# Substitutions in a minibinder against a DUF167 protein

The target is a DUF167 domain-containing protein from Candidatus Saccharibacteria.

Target sequence: MRITVYLKPGSKRGDMVVENADGSLTIFTKEPAIDGRANAAAIQLAAAHMGVAKTRVVLLRGRTARRKVFEISD

Starting binder sequence: HRSEEEEEFEEIARIILQRIEAATELAALRRIYRFSQEVLRVGRFSESEKRVIRALIRMAEEKMREVRRRRQ

Predicted structure:
């Protein structure tokens, strides 16, 4: 399964997952966009939101972009 | 002079409103209601921003009542 994620790093409001009307996610994280920290936080937050193990969530596209595609493996 | 924090709040509020407006079934509205309460609980919002989120929660509640009436 693939989901679109819009990542907002460096949030002063803390970590939050907001489900958009179209089924994509907007993920806010306090982690900065440095050394993959924001991406790692987004993976963990998406996994928690979906109720799946973190290892089932893979960043497919958008490693350096705000708009990302995650894959949830079986 | 809108800060990044104000832009984040406006985006969150807009997303919640759009979900309420798009929802046509009670199950979807219950998900939005619970989600909005969680946002209010865990988010670090000002009192004025909390009032906006509470108004959105009220809108979801009102729409749930409307949907339940149509199922009688």
């Amino acid at each position: 399964m693939r989901i679109t994620v819009y990542l907002k790093p460096g949030s002063k409001r803390g970590d939050m997952v907001v489900e958009n009307a179209d089924g994509s996610l907007t993920i806010f994280t306090k982690e900065p966009a440095i050394d993959g920290r924001a991406n790692a936080a987004a993976i963990q937050l998406a996994a928690a939101h979906m109720g799946v193990a973190k290892t089932r969530v893979v960043l497919l596209r958008g490693r350096t972009a705000r708009r990302k595609v995650f894959e949830i493996s079986d | 002079h809108r800060s990044e924090e104000e832009e984040e709040f406006e985006e969150i509020a807009r997303i919640i409103l759009q979900r309420i407006e798009a929802a046509t079934e009670l199950a979807a509205l219950r998900r939005i209601y619970r989600f909005s309460q969680e946002v209010l609980r865990v988010g670090r919002f000002s009192e004025s921003e909390k009032r906006v989120i509470r108004a959105l929660i009220r809108m979801a509640e009102e729409k749930m009542r409307e949907v339940r009436r149509r199922r009688q």

All structures and outcomes here come from comparing computed models of the complex, and none is measured.

## Polar contacts along helix 1

The first mutant combines E5->Q and E11->Y in the binder's helix 1 with R31->N in helix 2, and computationally it binds less favorably than the starting design, which remains the baseline. In that design, binder E5 rests against target K12 and makes a backbone hydrogen bond to target R13. Binder E11 forms a salt bridge with target K8, while binder R31 only grazes target E19. The mutant cannot be placed reliably, so its contacts are unknown. Losing the charge opposite K8 is a plausible cost, but the three effects cannot be separated.

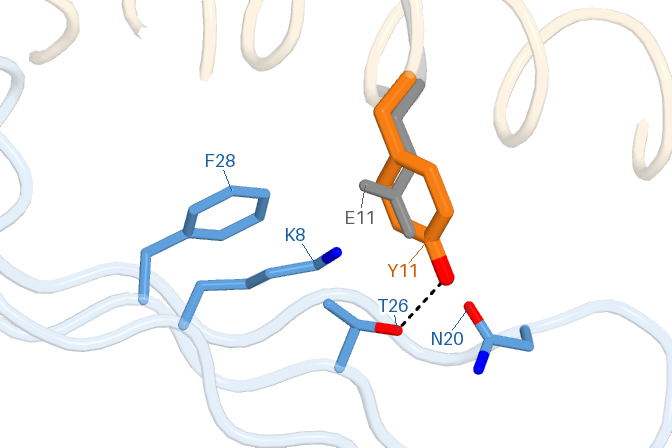
Binder E11->Y near target K8, N20, T26 and F28, with the old side chain in gray, the new one in orange and target residues in blue. In every panel, a dashed line is a polar contact in that particular model; some don't hold up in repeat predictions, and the text doesn't count them.

Under E5->W, E8->S and R19->Y, all in helix 1, the predicted affinity drops. In the baseline, binder E8 hydrogen-bonds to target S11 and lies against target F28. Binder R19 hydrogen-bonds to the backbone of target E19 and stretches along target E19, N20 and A21. No dependable arrangement emerges for the mutant. Serine may be too short and tyrosine too rigid to reproduce those bonds, although the bulky tryptophan could also be responsible.

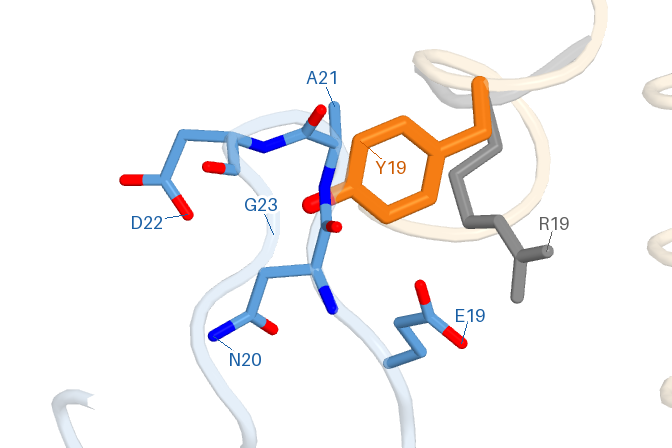
Binder R19->Y, overlaid on the baseline pose, beside target E19, N20 and A21.

With E11->K, R19->E and, in helix 3, E49->Y, modelled binding is worse. The binder's position becomes uncertain, but the old contacts suggest why. A lysine at binder position 11 would face the like charge of target K8, glutamate cannot donate the hydrogen bond that binder R19 gave the target backbone, and tyrosine cannot keep the salt bridge between binder E49 and target R13.

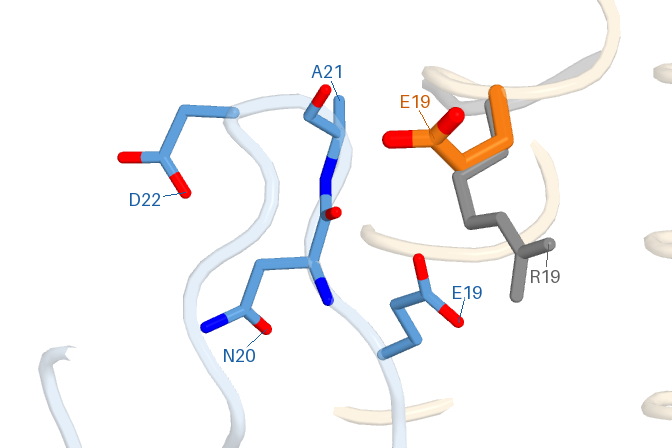
Binder R19->E, overlaid on the baseline pose, beside target E19, N20, A21 and D22.

## Target R13 and the hydrophobic strand surface

The binder bearing only E49->L is predicted to engage the target less tightly than the baseline does. Leucine offers no charge to target R13, and the mutant has no well-defined binding mode. Because this substitution stands alone, it is reasonable to infer that the salt bridge helps hold the binder against this target loop.

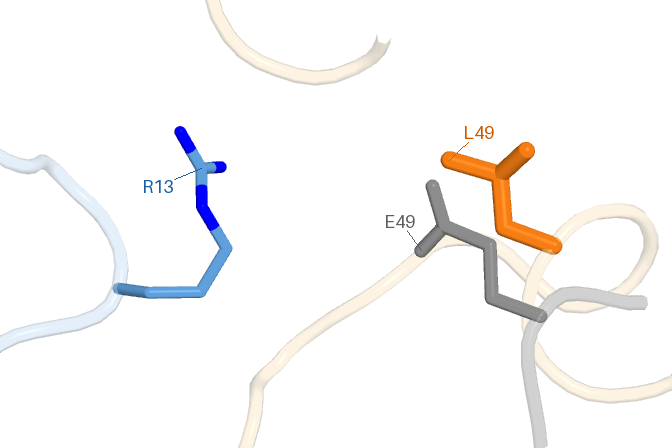
Binder E49->L next to target R13.

In the mutant with E5->D, I15->E and V39->D, predicted recognition of the target is poorer. Binder I15, in helix 1, normally sits on target V18 and N20, and binder V39, in helix 2, touches target M16. The model settles on no trustworthy replacement for these contacts. Burying carboxylates against a largely nonpolar strand surface is probably costly, though shortening binder residue 5 may contribute.

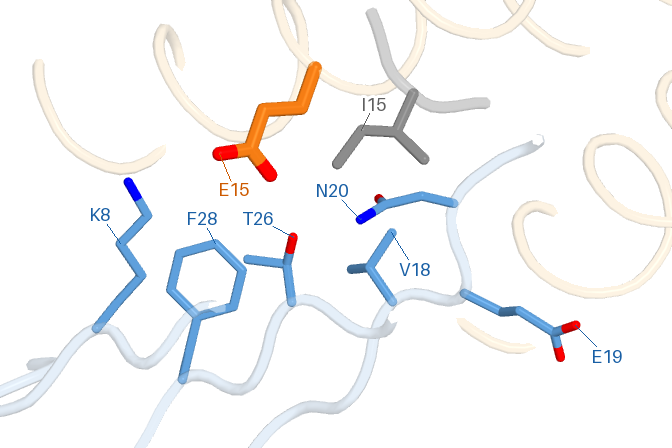
Binder I15->E among target V18, N20, T26 and F28.

As for R44->N, in the loop between helices 2 and 3, the binder is expected to bind about as well as before, and the substitution is not kept. Asparagine gives up the arginine's packing against target R13 but preserves the backbone hydrogen bond to it, which suggests that the packing adds little.

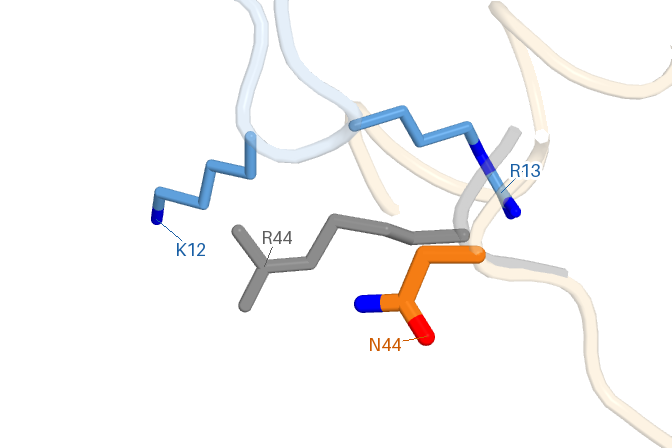
Binder R44->N beside target K12 and R13.

Computationally, the binder carrying I12->D compares unfavorably with the baseline. This helix 1 isoleucine nestles against target M16 and F28, and with aspartate there the complex is no longer predicted with any certainty. The likely reason is that a methionine and an aromatic ring cannot repay a charged group for the water it must shed.

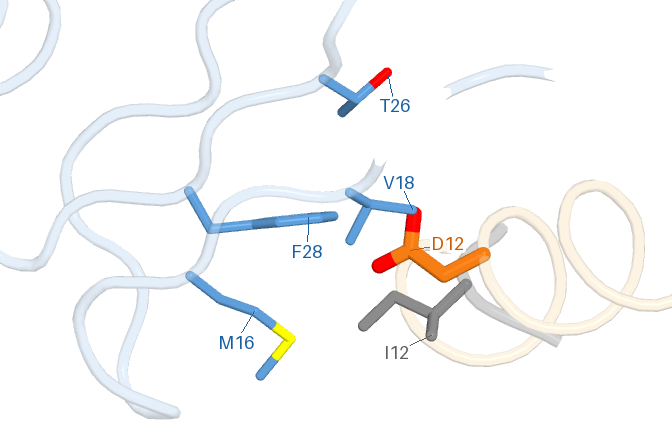
Binder I12->D, overlaid on the baseline pose, facing target M16, V18, T26 and F28.

Under E5->D, F35->Y and R44->D, the computed affinity falls. In the baseline, binder F35 reaches from helix 2 to target V18, while binder E5 and R44 meet the target loop bearing K12 and R13. The mutant adds a hydroxyl near a nonpolar contact and shortens both side chains at the loop. Without a reliable structure, the contacts do not tell us which change matters.

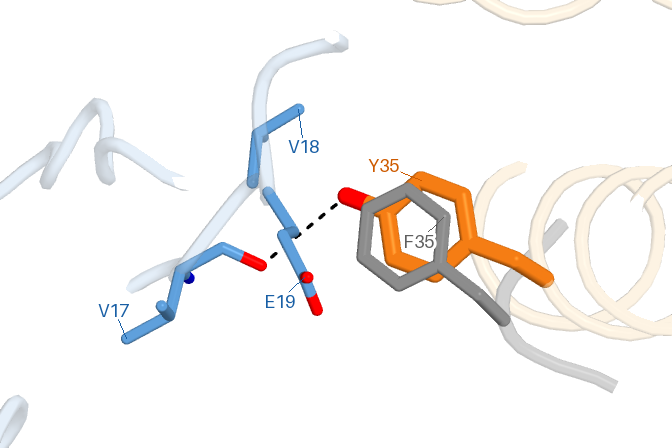
Binder F35->Y near target V17, V18 and E19.

With I12->V, predicted binding is essentially unaffected, and the baseline keeps its isoleucine. Valine, one carbon smaller, still meets target F28 but no longer reaches target M16. Set beside the aspartate result, this suggests that nonpolar character matters more at binder position 12 than exact size.

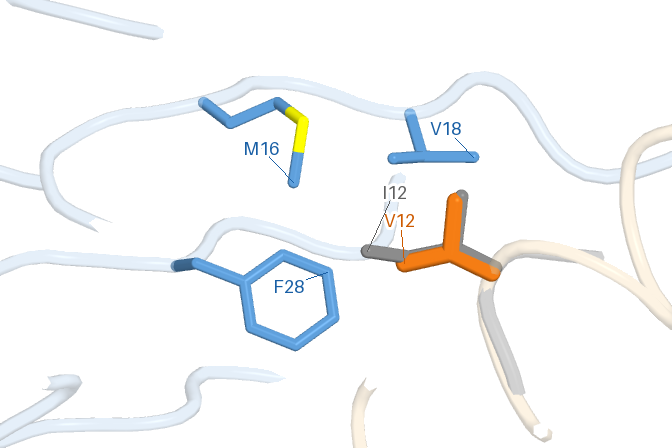
Binder I12->V facing target M16, V18 and F28.

## Around target K8, R13 and E19

The binder bearing E8->D, E11->I and S46->N is modelled to engage the target about as tightly as the baseline, so none of these is carried forward. Binder I11 loses the salt bridge to target K8 and instead leans on that lysine and on target F28. Binder D8 picks up the bridge and stays against F28, but lacks the old hydrogen bond to target S11. Binder loop residue 46 makes no lasting contact in either form. One reading is that K8 can take its acidic partner from either turn of the helix.

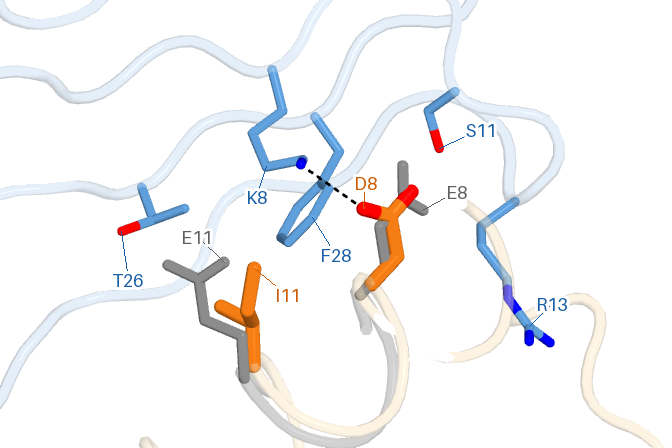
Binder E8->D and E11->I with target K8, S11, R13, T26 and F28.

In the R44->D mutant, predicted recognition roughly equals that of the baseline, which stays unchanged. The backbone hydrogen bond to target R13 again survives while the packing goes, and binder E8 now lies against R13. Since this substitution is tolerated alone, the loss in the earlier mutant containing it probably arose from E5->D, F35->Y or the combination.

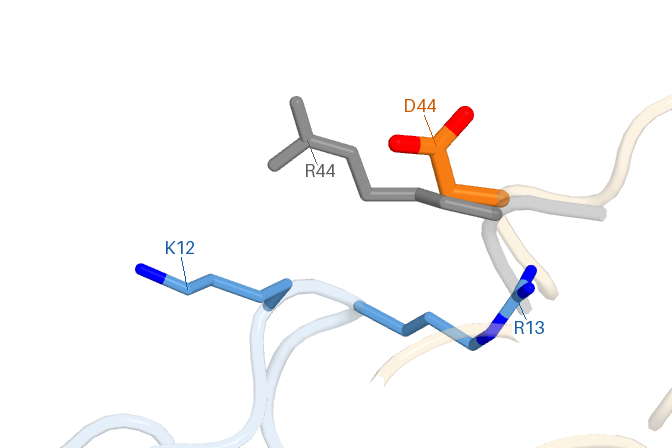
Binder R44->D beside target K12 and R13.

As for E8->W, R19->Y and E49->Y together, the binder ends up with weaker predicted binding. Large aromatics replace the side chains that bonded to target S11, the backbone of target E19 and target R13, and no convincing docking remains. Given the E49->L result, losing that salt bridge might be enough, so this says little about the other two positions.

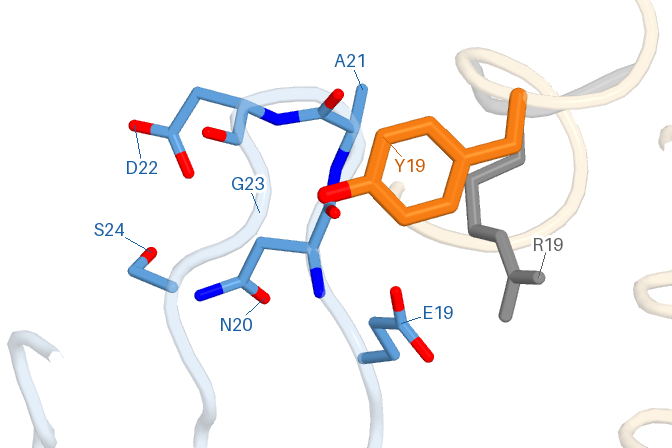
Binder R19->Y, overlaid on the baseline pose, with target E19 through S24.

Computationally, the binder carrying R19->K binds comparably to the baseline, and arginine stays. Lysine still donates a hydrogen bond to the backbone of target E19 and touches target A21, although it no longer lies along target E19 and N20. A long, flexible donor appears sufficient here.

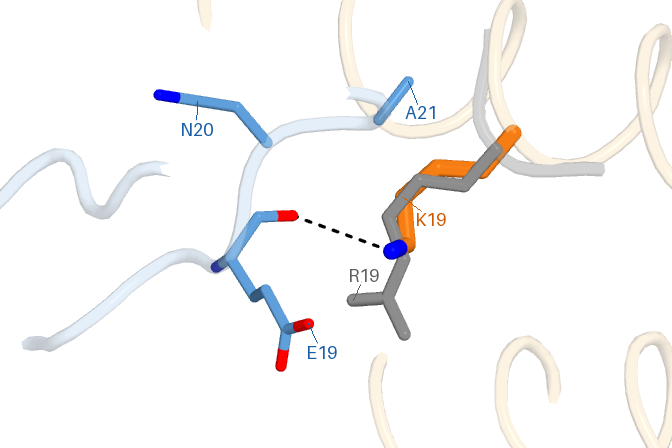
Binder R19->K beside target E19, N20 and A21.

## The target loop from P9 to R13

Under E4->Q, near the start of helix 1, the predicted affinity rises sharply, and this mutant becomes the baseline. The glutamate had no persistent contact with the target, whereas the glutamine hydrogen-bonds to the backbone of target P9. A proline backbone offers only its carbonyl oxygen, an acceptor. A carboxylate cannot donate to it, but an amide of almost the same shape can, which probably explains the gain.

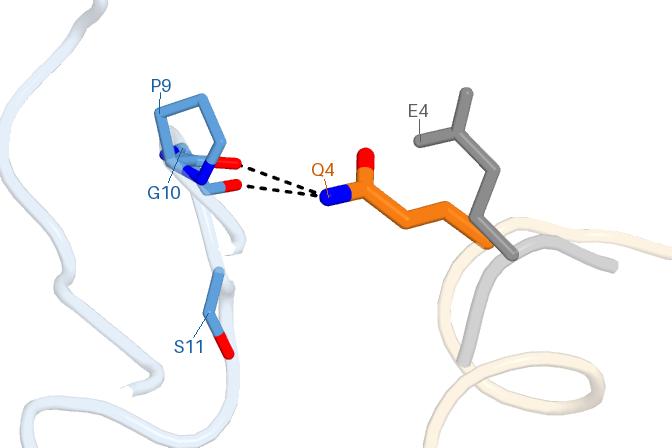
Binder E4->Q next to target P9, G10 and S11.

With Q4->L, F45->D and E49->I, modelled binding is far worse than for the new baseline, so Q4 is retained. Binder L4 touches target K12 but loses the bond to target P9. In the binder's loop, D45 trades the phenylalanine's packing against target R13 for a salt bridge, while binder I49 loses its own bridge and finds no stable partner.

The changes spread along helix 1. Binder E8 gains hydrogen bonds to the backbone of target K12 and R13, and binder I15 shifts from target N20 to T26. Binder E5 and R19 lose their hydrogen bonds to target R13 and E19, respectively. The helix seems to settle differently, with new contacts that do not repay the lost ones, though no single substitution can be blamed.

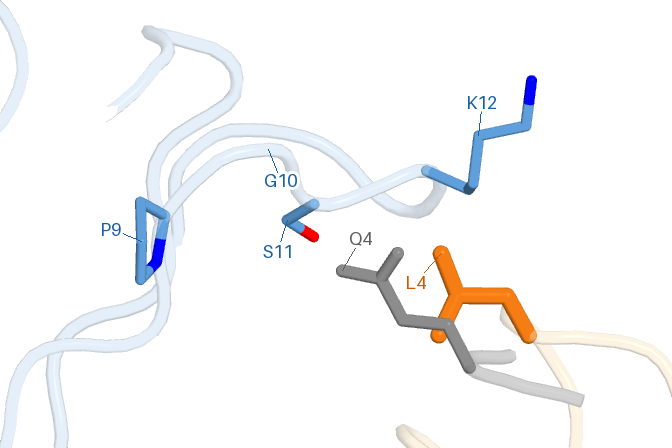
Binder Q4->L next to target P9, G10, S11 and K12.

## The target strands at K8 and V18

In the mutant with E11->D, F35->M and R71->M, predicted recognition is greatly improved over the baseline, and all three substitutions are kept. Binder D11 maintains the salt bridge to target K8 with a shorter side chain. Binder M35 covers target V18, as phenylalanine did, and also reaches target E19. Binder residue 71, in helix 3, has no consistent target contact before or after.

Elsewhere, binder R44 gains a hydrogen bond between its backbone and that of target R13, and binder F45 takes over from V39 against target M16. A flexible methionine may let helix 2 and the following loop seat better, but none of these substitutions is tested alone, so the gain belongs to the set.

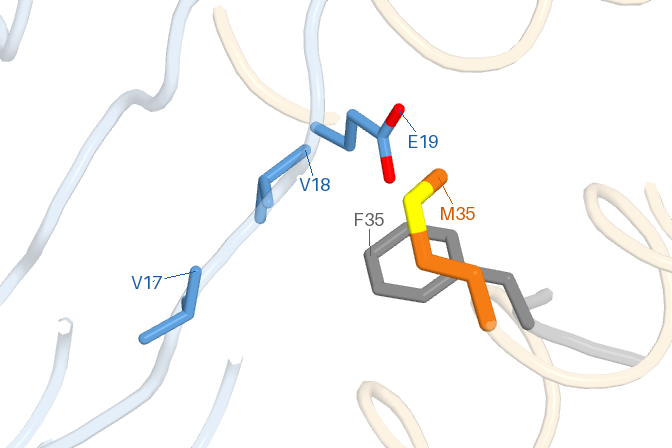
Binder F35->M near target V17, V18 and E19.

## The whole interface

The best design overall carries E4->Q, E11->D, F35->M and R71->M, and is predicted to bind far better than the starting design.

Final binder sequence: HRSQEEEEFEDIARIILQRIEAATELAALRRIYRMSQEVLRVGRFSESEKRVIRALIRMAEEKMREVRRRMQ

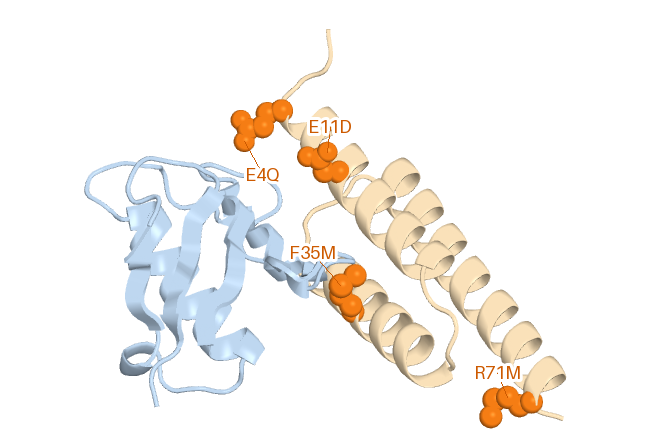
The final complex, with the target in pale blue, the binder in pale orange and the side chains changed from the start as orange spheres.

The predictions favor a nonpolar center over target M16, V18 and F28, supplied by binder I12, I15, M35 and F45, with valine tolerated at position 12. Around it they favor hydrogen-bond donors for the target backbone: glutamine at binder position 4 for target P9, the clearest single gain, and arginine or lysine at binder position 19 for target E19.

They also favor acids opposite the target's basic residues, with binder E49 for target R13 and an acid at binder position 11, or perhaps 8, for target K8. In the final model, binder E5 and E8 line the target loop and binder R31 forms a salt bridge with target E19, though their separate contributions are untested. Binder position 44 keeps its backbone hydrogen bond with either of the single replacements tried.

The predictions argue most directly against putting an acid at binder position 12 or removing the one at 49. Less certainly, because those substitutions come in groups, they disfavor acids elsewhere in the nonpolar center, and charge reversals or bulky aromatics at the polar contacts around it.